Side-chain changes in a minibinder against anti-sigma-F factor Fin

The target is the anti-sigma-F factor Fin from Alicyclobacillus, or possibly one domain of it. Its binding site spans helices, strands and loops, and mixes hydrophobic side chains with charged ones.

Target sequence: MRFEYVCRYCRQKIGAVENPRWSLGDAMERLGLHHLDPDHQQDVIRPREDQIEIQTVCDTCEQAVARHPELLLEGSIIQ

Starting binder sequence: NSPVVDKMSDEDVREKIREKEREIESMEKRIKELIGGKGAEKFIDIYAAKVRIYKYIVKFLKEVLEQRRRERGGGDNQ

Predicted structure:
Amino acid sequence: MRFEYVCRYCRQKIGAVENPRWSLGDAMERLGLHHLDPDHQQDVIRPREDQIEIQTVCDTCEQAVARHPELLLEGSIIQ
Amino acid sequence: NSPVVDKMSDEDVREKIREKEREIESMEKRIKELIGGKGAEKFIDIYAAKVRIYKYIVKFLKEVLEQRRRERGGGDNQ
């Protein structure tokens, strides 16, 4: 199973973890993702054709949000 | 400058602030419970980033309320 960490705002690839022997449940436990509540799991864990995408925020986008948080209130990205 | 915020009453803004503050508190509690736990590092990173984003939103909403108070003539300084 391959997990790829991606910024939800700019789509920059931040990192990846891959182990072909892991089931989805094994990978989630080892990465601590099972600690996310169900609503957050659906929000941040996105299945793709051959990997799982995990959405987070890169440092550049976080700094942009810190300067201009009103941009997150305009549209569907506020959650 | 935000069209969404311009349509929100002061009470709508306060309600959004309370909502985000509850979510922040819940996430910070979960993070504290898992610090030092086996295999929790990526969970903590993901939640911490979300907490920081929500805190920026809360700070902005509080500034909106303060600016609206000043525009009403500053009578809140009593």

The binder has 78 residues and meets the site mainly through its third helix. The early turns of that helix face target Tyr5, His35, Leu36 and His40, the middle faces Val57 and Glu62, and the later turns follow the target from Val65 to Leu73. All structures and outcomes here are computed rather than measured, so every effect on binding is a prediction.

The first candidate changes binder Lys50 to Phe, midway along the third helix, and the modelled interface improves. The lysine forms a salt bridge with target Asp43, whereas the phenylalanine lies against target Arg8, Tyr9, Gln55, Thr56 and Val57. The gain may come from this broader contact or from removing a positive charge near Arg8. This design becomes the running best, on which further mutations are made.

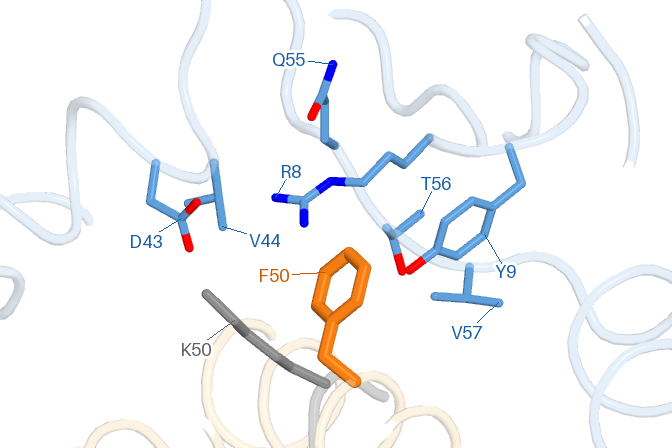
Binder Lys50 to Phe, with the old side chain in gray, the new one in orange, and target residues including Arg8, Tyr9, Asp43 and Val57 in blue. Only one of the repeated predictions is pictured each time, with dashes for its possible hydrogen bonds; only those that persist from model to model count as bonds in the text.

With binder Lys42 to Ile and Phe50 to Tyr together, the modelled interface deteriorates. Ile42 touches target Tyr5, as the lysine does. Tyr50 trades the phenylalanine's packing for contact with target Val44 and hydrogen bonds to Arg8 and the Gln55 backbone. The binder shifts, and its Arg30 and Leu34 lose contacts with target His35. Accommodating the hydroxyl may cause the shift, but neither mutation is tested alone, and neither is kept.

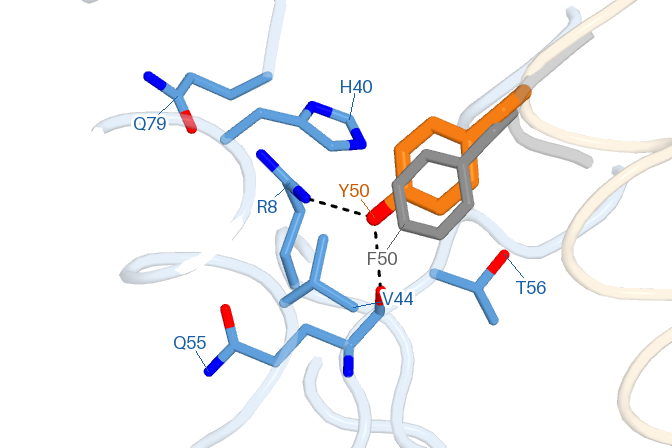
Binder Phe50 to Tyr near target Arg8, Val44 and Gln55, with the old binder overlaid on the new pose.

Changing binder Phe43 to Val, early in the third helix, improves the modelled interface. The ring reaches target Leu31, Gly32, Leu33, Leu36 and Ile54, while valine settles against Leu33, His35 and Leu36. Binder Tyr47 also picks up a hydrogen bond to the target Asp37 backbone. A compact hydrophobic side chain may let this end of the helix seat better. Val43 joins Phe50 in the running best.

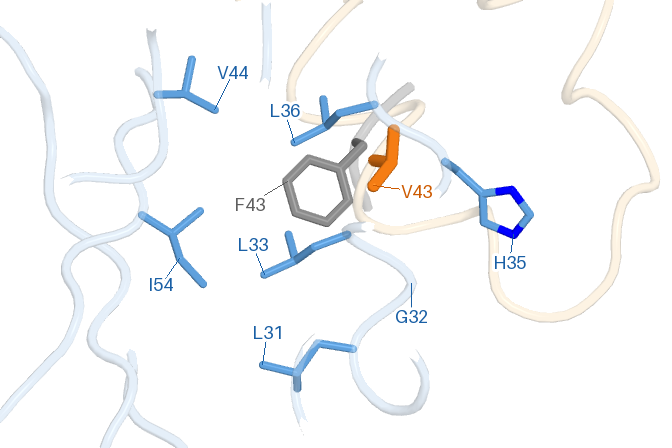
Binder Phe43 to Val among target Leu31, Gly32, Leu33, His35, Leu36 and Ile54.

Binder Phe50 to Gln leaves the modelled interface about the same. Packing against target Arg8, Thr56 and Val57 gives way to a hydrogen bond with Tyr9, and binder Ile46 picks up target Val44. Since a neutral polar residue serves about as well as the ring, the earlier gain may owe much to removing the lysine. Phe50 stays.

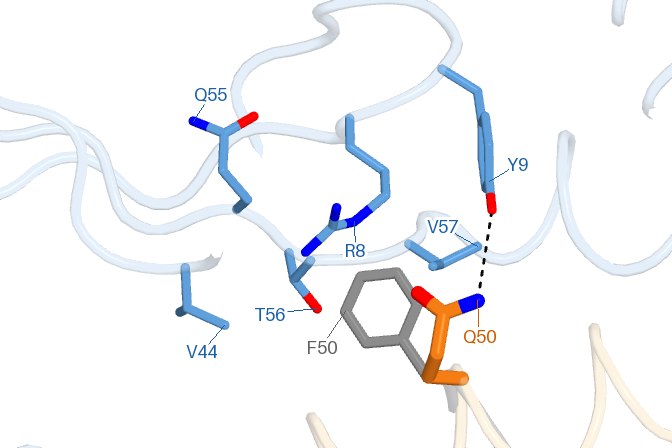
Binder Phe50 to Gln beside target Arg8, Tyr9, Thr56 and Val57.

The next candidate takes binder Arg52 to Gly, and the modelled interface holds steady. The arginine rests against target Glu62 and forms a salt bridge with it, while glycine makes no lasting contact. Binder Ile53 gains contact with target Tyr9. The salt bridge seems to add little, as is common for ion pairs open to water. The running best keeps Arg52.

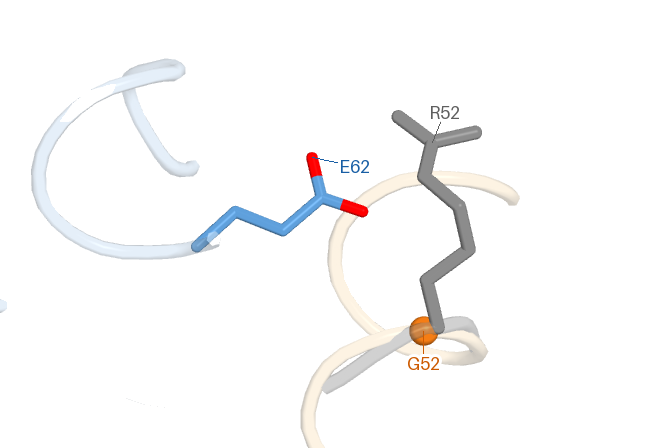
Binder Arg52 to Gly opposite target Glu62.

When binder Pro3 to Phe is paired with Phe50 to Lys, the modelled interface deteriorates sharply. The binder adopts a different pose. Pro3, in the first helix, only grazes target Glu74, but Phe3 touches target Val17 and makes backbone hydrogen bonds with Ala16 and Glu18. Lys50 leaves the patch at target Arg8 for salt bridges with Asp59 and Glu62. That fits a positive charge being unwelcome at position 50, although the mutation at position 3 may share the blame. Both are dropped.

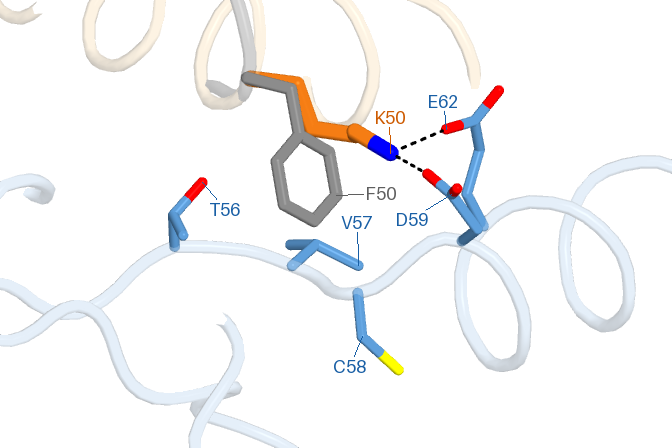
Binder Phe50 to Lys near target Val57, Asp59 and Glu62, with the old binder overlaid on the new pose.

Binder Ile53 to Lys with Tyr56 to Ile, both in the third helix, makes the modelled interface deteriorate by a large margin. Lys53 keeps target Val57 and adds Tyr9 but loses Glu62 and Val65. Ile56 retains the tyrosine's contacts with target Val65 and Ala66. Farther along, binder Ile57 parts from target Leu72, and binder Phe60 from target Glu70. Placing a charge in a largely hydrophobic patch is a plausible cause, though the pair does not isolate it. Neither mutation is carried forward.

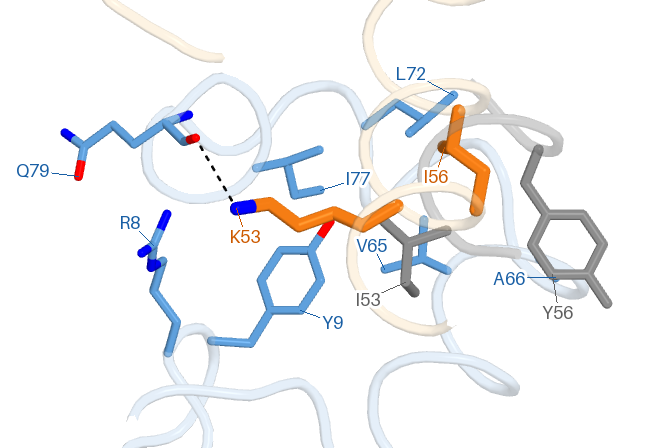
Binder Ile53 to Lys and Tyr56 to Ile, with target Tyr9, Val65, Ala66 and Leu72.

After binder Val43 to Ile, the modelled interface is essentially unchanged. Isoleucine keeps the contacts with target Leu33, His35 and Leu36 and also reaches Gly32. There appears to be room for the extra carbon but no reward for it, so Val43 remains.

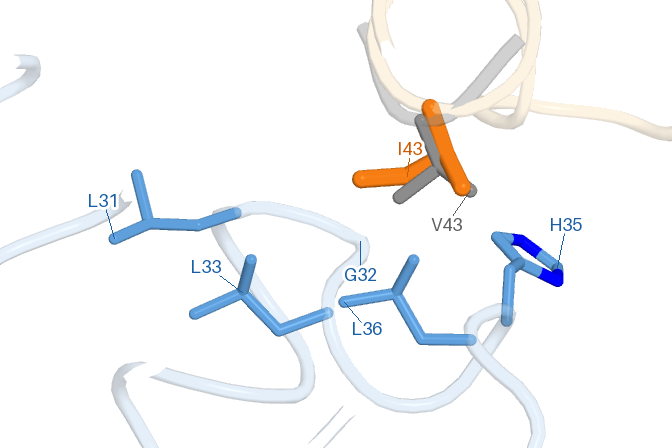
Binder Val43 to Ile beside target Gly32, Leu33, His35 and Leu36.

Combining binder Arg18 to Lys with Ile53 to Leu makes no clear difference to the modelled interface. Position 18, in the second helix, has no persistent target contact with either residue. Leu53 keeps target Val57 and Val65 and exchanges Glu62 for Tyr9 and Leu72. Both mutations preserve the side chain's character, which probably explains the tolerance. The running best is unaltered.

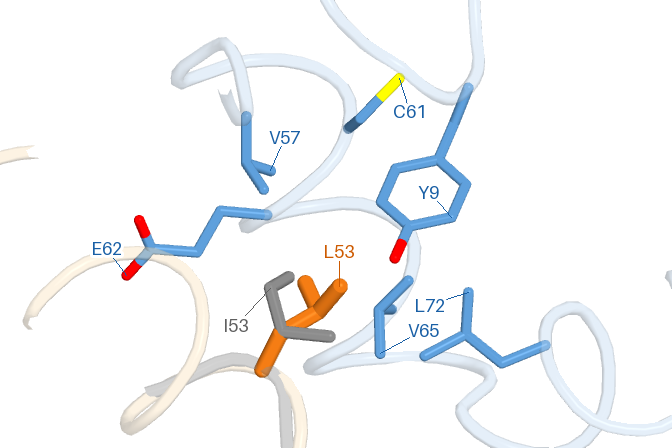
Binder Ile53 to Leu among target Tyr9, Val57, Glu62, Val65 and Leu72.

Binder Leu34 to Tyr, near the end of the second helix, causes the modelled interface to deteriorate. Both residues lean on target His35. The tyrosine adds a hydrogen bond to that histidine's backbone, while binder Arg30 loses its own bond there. The larger ring may therefore displace a useful interaction. Leu34 is retained.

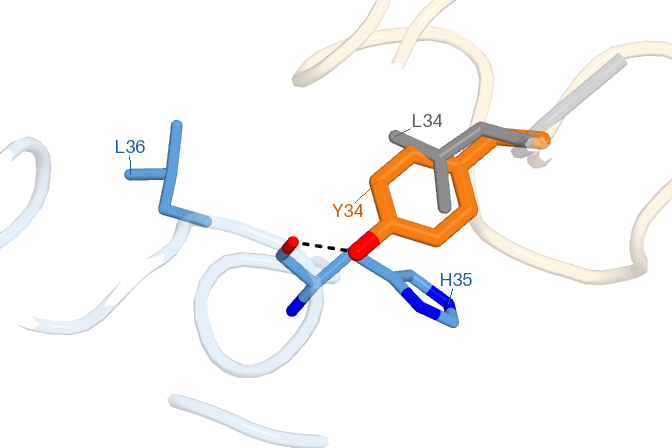
Binder Leu34 to Tyr next to target His35 and Leu36.

Made alone, binder Ile53 to Leu leaves the modelled interface about level. Leucine again gives up target Glu62 and reaches Tyr9 and Leu72 while holding Val57 and Val65. This suggests that the mutation at binder position 18 hides no gain or loss in the earlier pair. Ile53 stays.

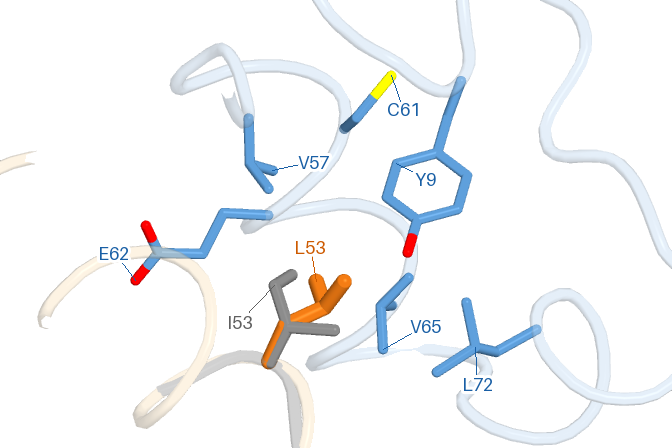
Binder Ile53 to Leu, with target Tyr9, Val57, Cys61, Glu62, Val65 and Leu72.

Switching binder Tyr56 to Arg has little effect on the modelled interface. Arginine keeps target Val65 and Ala66, adds Pro69 and hydrogen-bonds to the Ala66 backbone. Those gains may be offset, since binder Arg52 no longer rests on target Glu62 and binder Ile57 loses target Leu72. The running best keeps Tyr56.

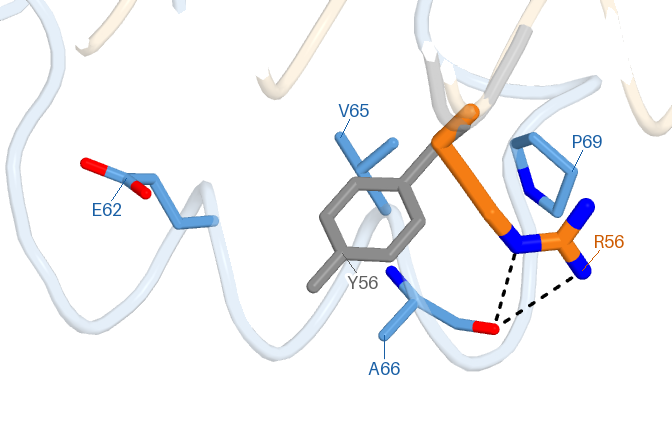
Binder Tyr56 to Arg alongside target Glu62, Val65, Ala66 and Pro69.

With binder Ile53 to Ala, the modelled interface is much as before. Alanine touches target Val57 but no longer reaches Glu62 or Val65, and binder Tyr54 gains a hydrogen bond to target Arg8, which may compensate. Bulk seems optional at position 53, so any harm from lysine there is unlikely to reflect lost packing alone. The alanine is not adopted.

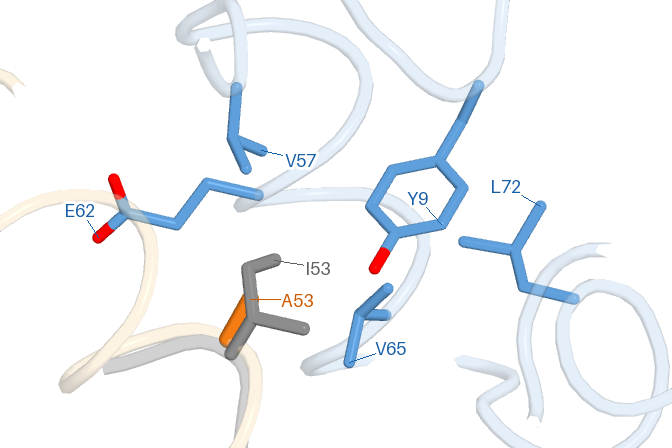
Binder Ile53 to Ala among target Tyr9, Val57, Glu62, Val65 and Leu72.

Binder Ile57 to Gly, later in the third helix, leaves the modelled interface roughly where it is. Isoleucine sits against target Leu72 and Leu73, whereas glycine only brushes Ile77. Binder Ile53 picks up target Tyr9, but the contacts do not explain why losing the side chain costs so little. The glycine is not kept.

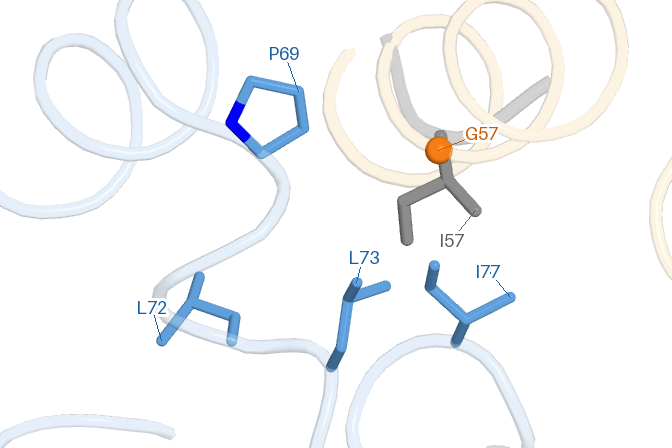
Binder Ile57 to Gly near target Leu72, Leu73 and Ile77.

A candidate with binder Ile57 to Leu improves the modelled interface. Both isomers touch target Leu72 and Leu73, so the contact changes lie with their neighbours. Binder Ile53 reaches target Leu72 and binder Tyr56 reaches target Pro69, while binder Phe60 lets go of target Leu73. Leucine's different branching and greater preference for helices may help this stretch settle. Leu57 enters the running best.

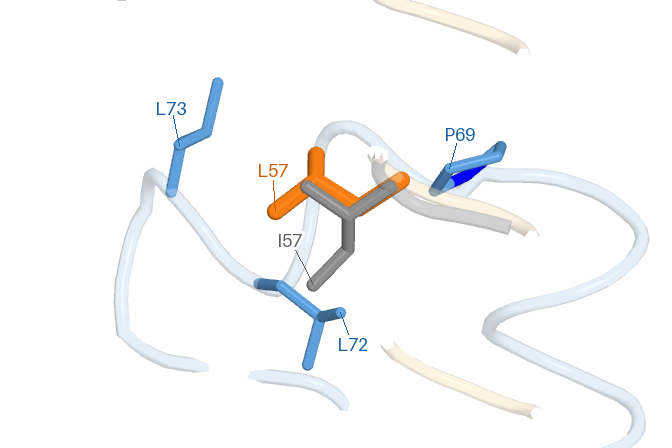
Binder Ile57 to Leu beside target Pro69, Leu72 and Leu73.

Pairing binder Met27 to Asn with Tyr47 to Thr makes the modelled interface deteriorate. Position 27, in the second helix, only grazes target His40 with either residue. Tyr47 lies against target Leu36 and His40 and hydrogen-bonds to His40 and the Asp37 backbone, while threonine scarcely reaches Leu36. Binder Val43 also loses target His35. Losing the tyrosine is the likelier cause, though it is not tested alone. Both mutations are set aside.

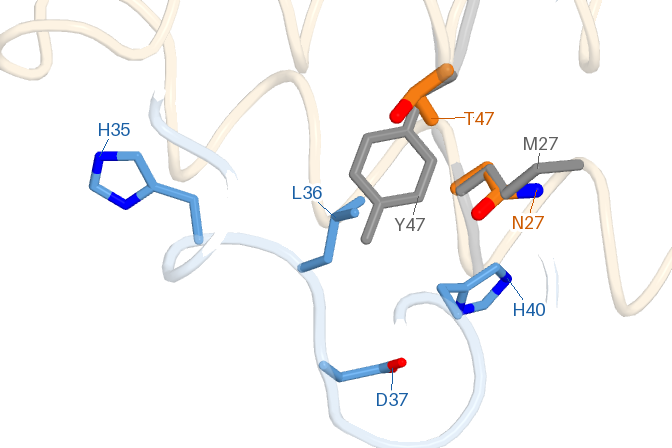
Binder Tyr47 to Thr and Met27 to Asn, with target His35, Leu36, Asp37 and His40.

With binder Lys42 to Asp and Ala49 to Arg, both in the third helix, the modelled interface improves. Asp42 hydrogen-bonds to target Tyr5, which the lysine merely leans on. Ala49 touches only target Val57, while arginine keeps that contact, bonds to the Val57 backbone, lies along Glu62 and forms salt bridges with Asp59 and Glu62. A long positive side chain plausibly suits this acidic patch, but the credit cannot be divided between the mutations. Both are kept.

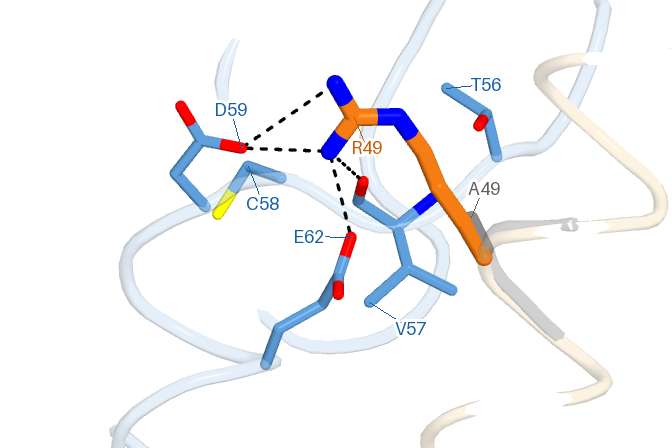
Binder Ala49 to Arg facing target Val57, Asp59 and Glu62.

The best design overall carries Lys42 to Asp, Phe43 to Val, Ala49 to Arg, Lys50 to Phe and Ile57 to Leu. Its modelled interface improves greatly on the start and is predicted with confidence.

Final binder sequence: NSPVVDKMSDEDVREKIREKEREIESMEKRIKELIGGKGAEDVIDIYARFVRIYKYLVKFLKEVLEQRRRERGGGDNQ

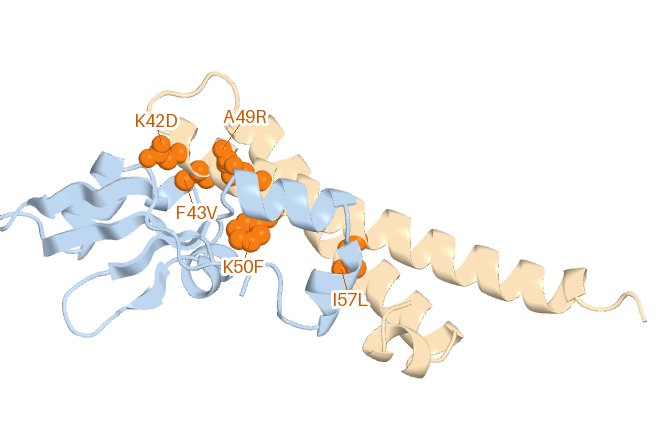
The final complex, with the target in pale blue, the binder in pale orange and the side chains that differ from the start as orange spheres.

The predictions favor an interface carried by the binder's third helix. They prefer valine or isoleucine at position 43 against target Leu33, His35 and Leu36, phenylalanine or glutamine at 50 near target Arg8 and Tyr9, and leucine at 57 against target Leu72 and Leu73. On the evidence of paired mutations, they also favor keeping binder Tyr47 beside target His40, and placing aspartate at 42 and arginine at 49 to meet target Tyr5 and the acidic Asp59 and Glu62, respectively. Other binder positions are more forgiving, with glycine tolerated at 52, leucine or alanine at 53 and arginine at 56.

The predictions disfavor tyrosine at binder position 34, phenylalanine at 43 and lysine at 50. Tyrosine at 50, lysine at 53 and threonine at 47 are also best avoided, though each appears only alongside a second mutation.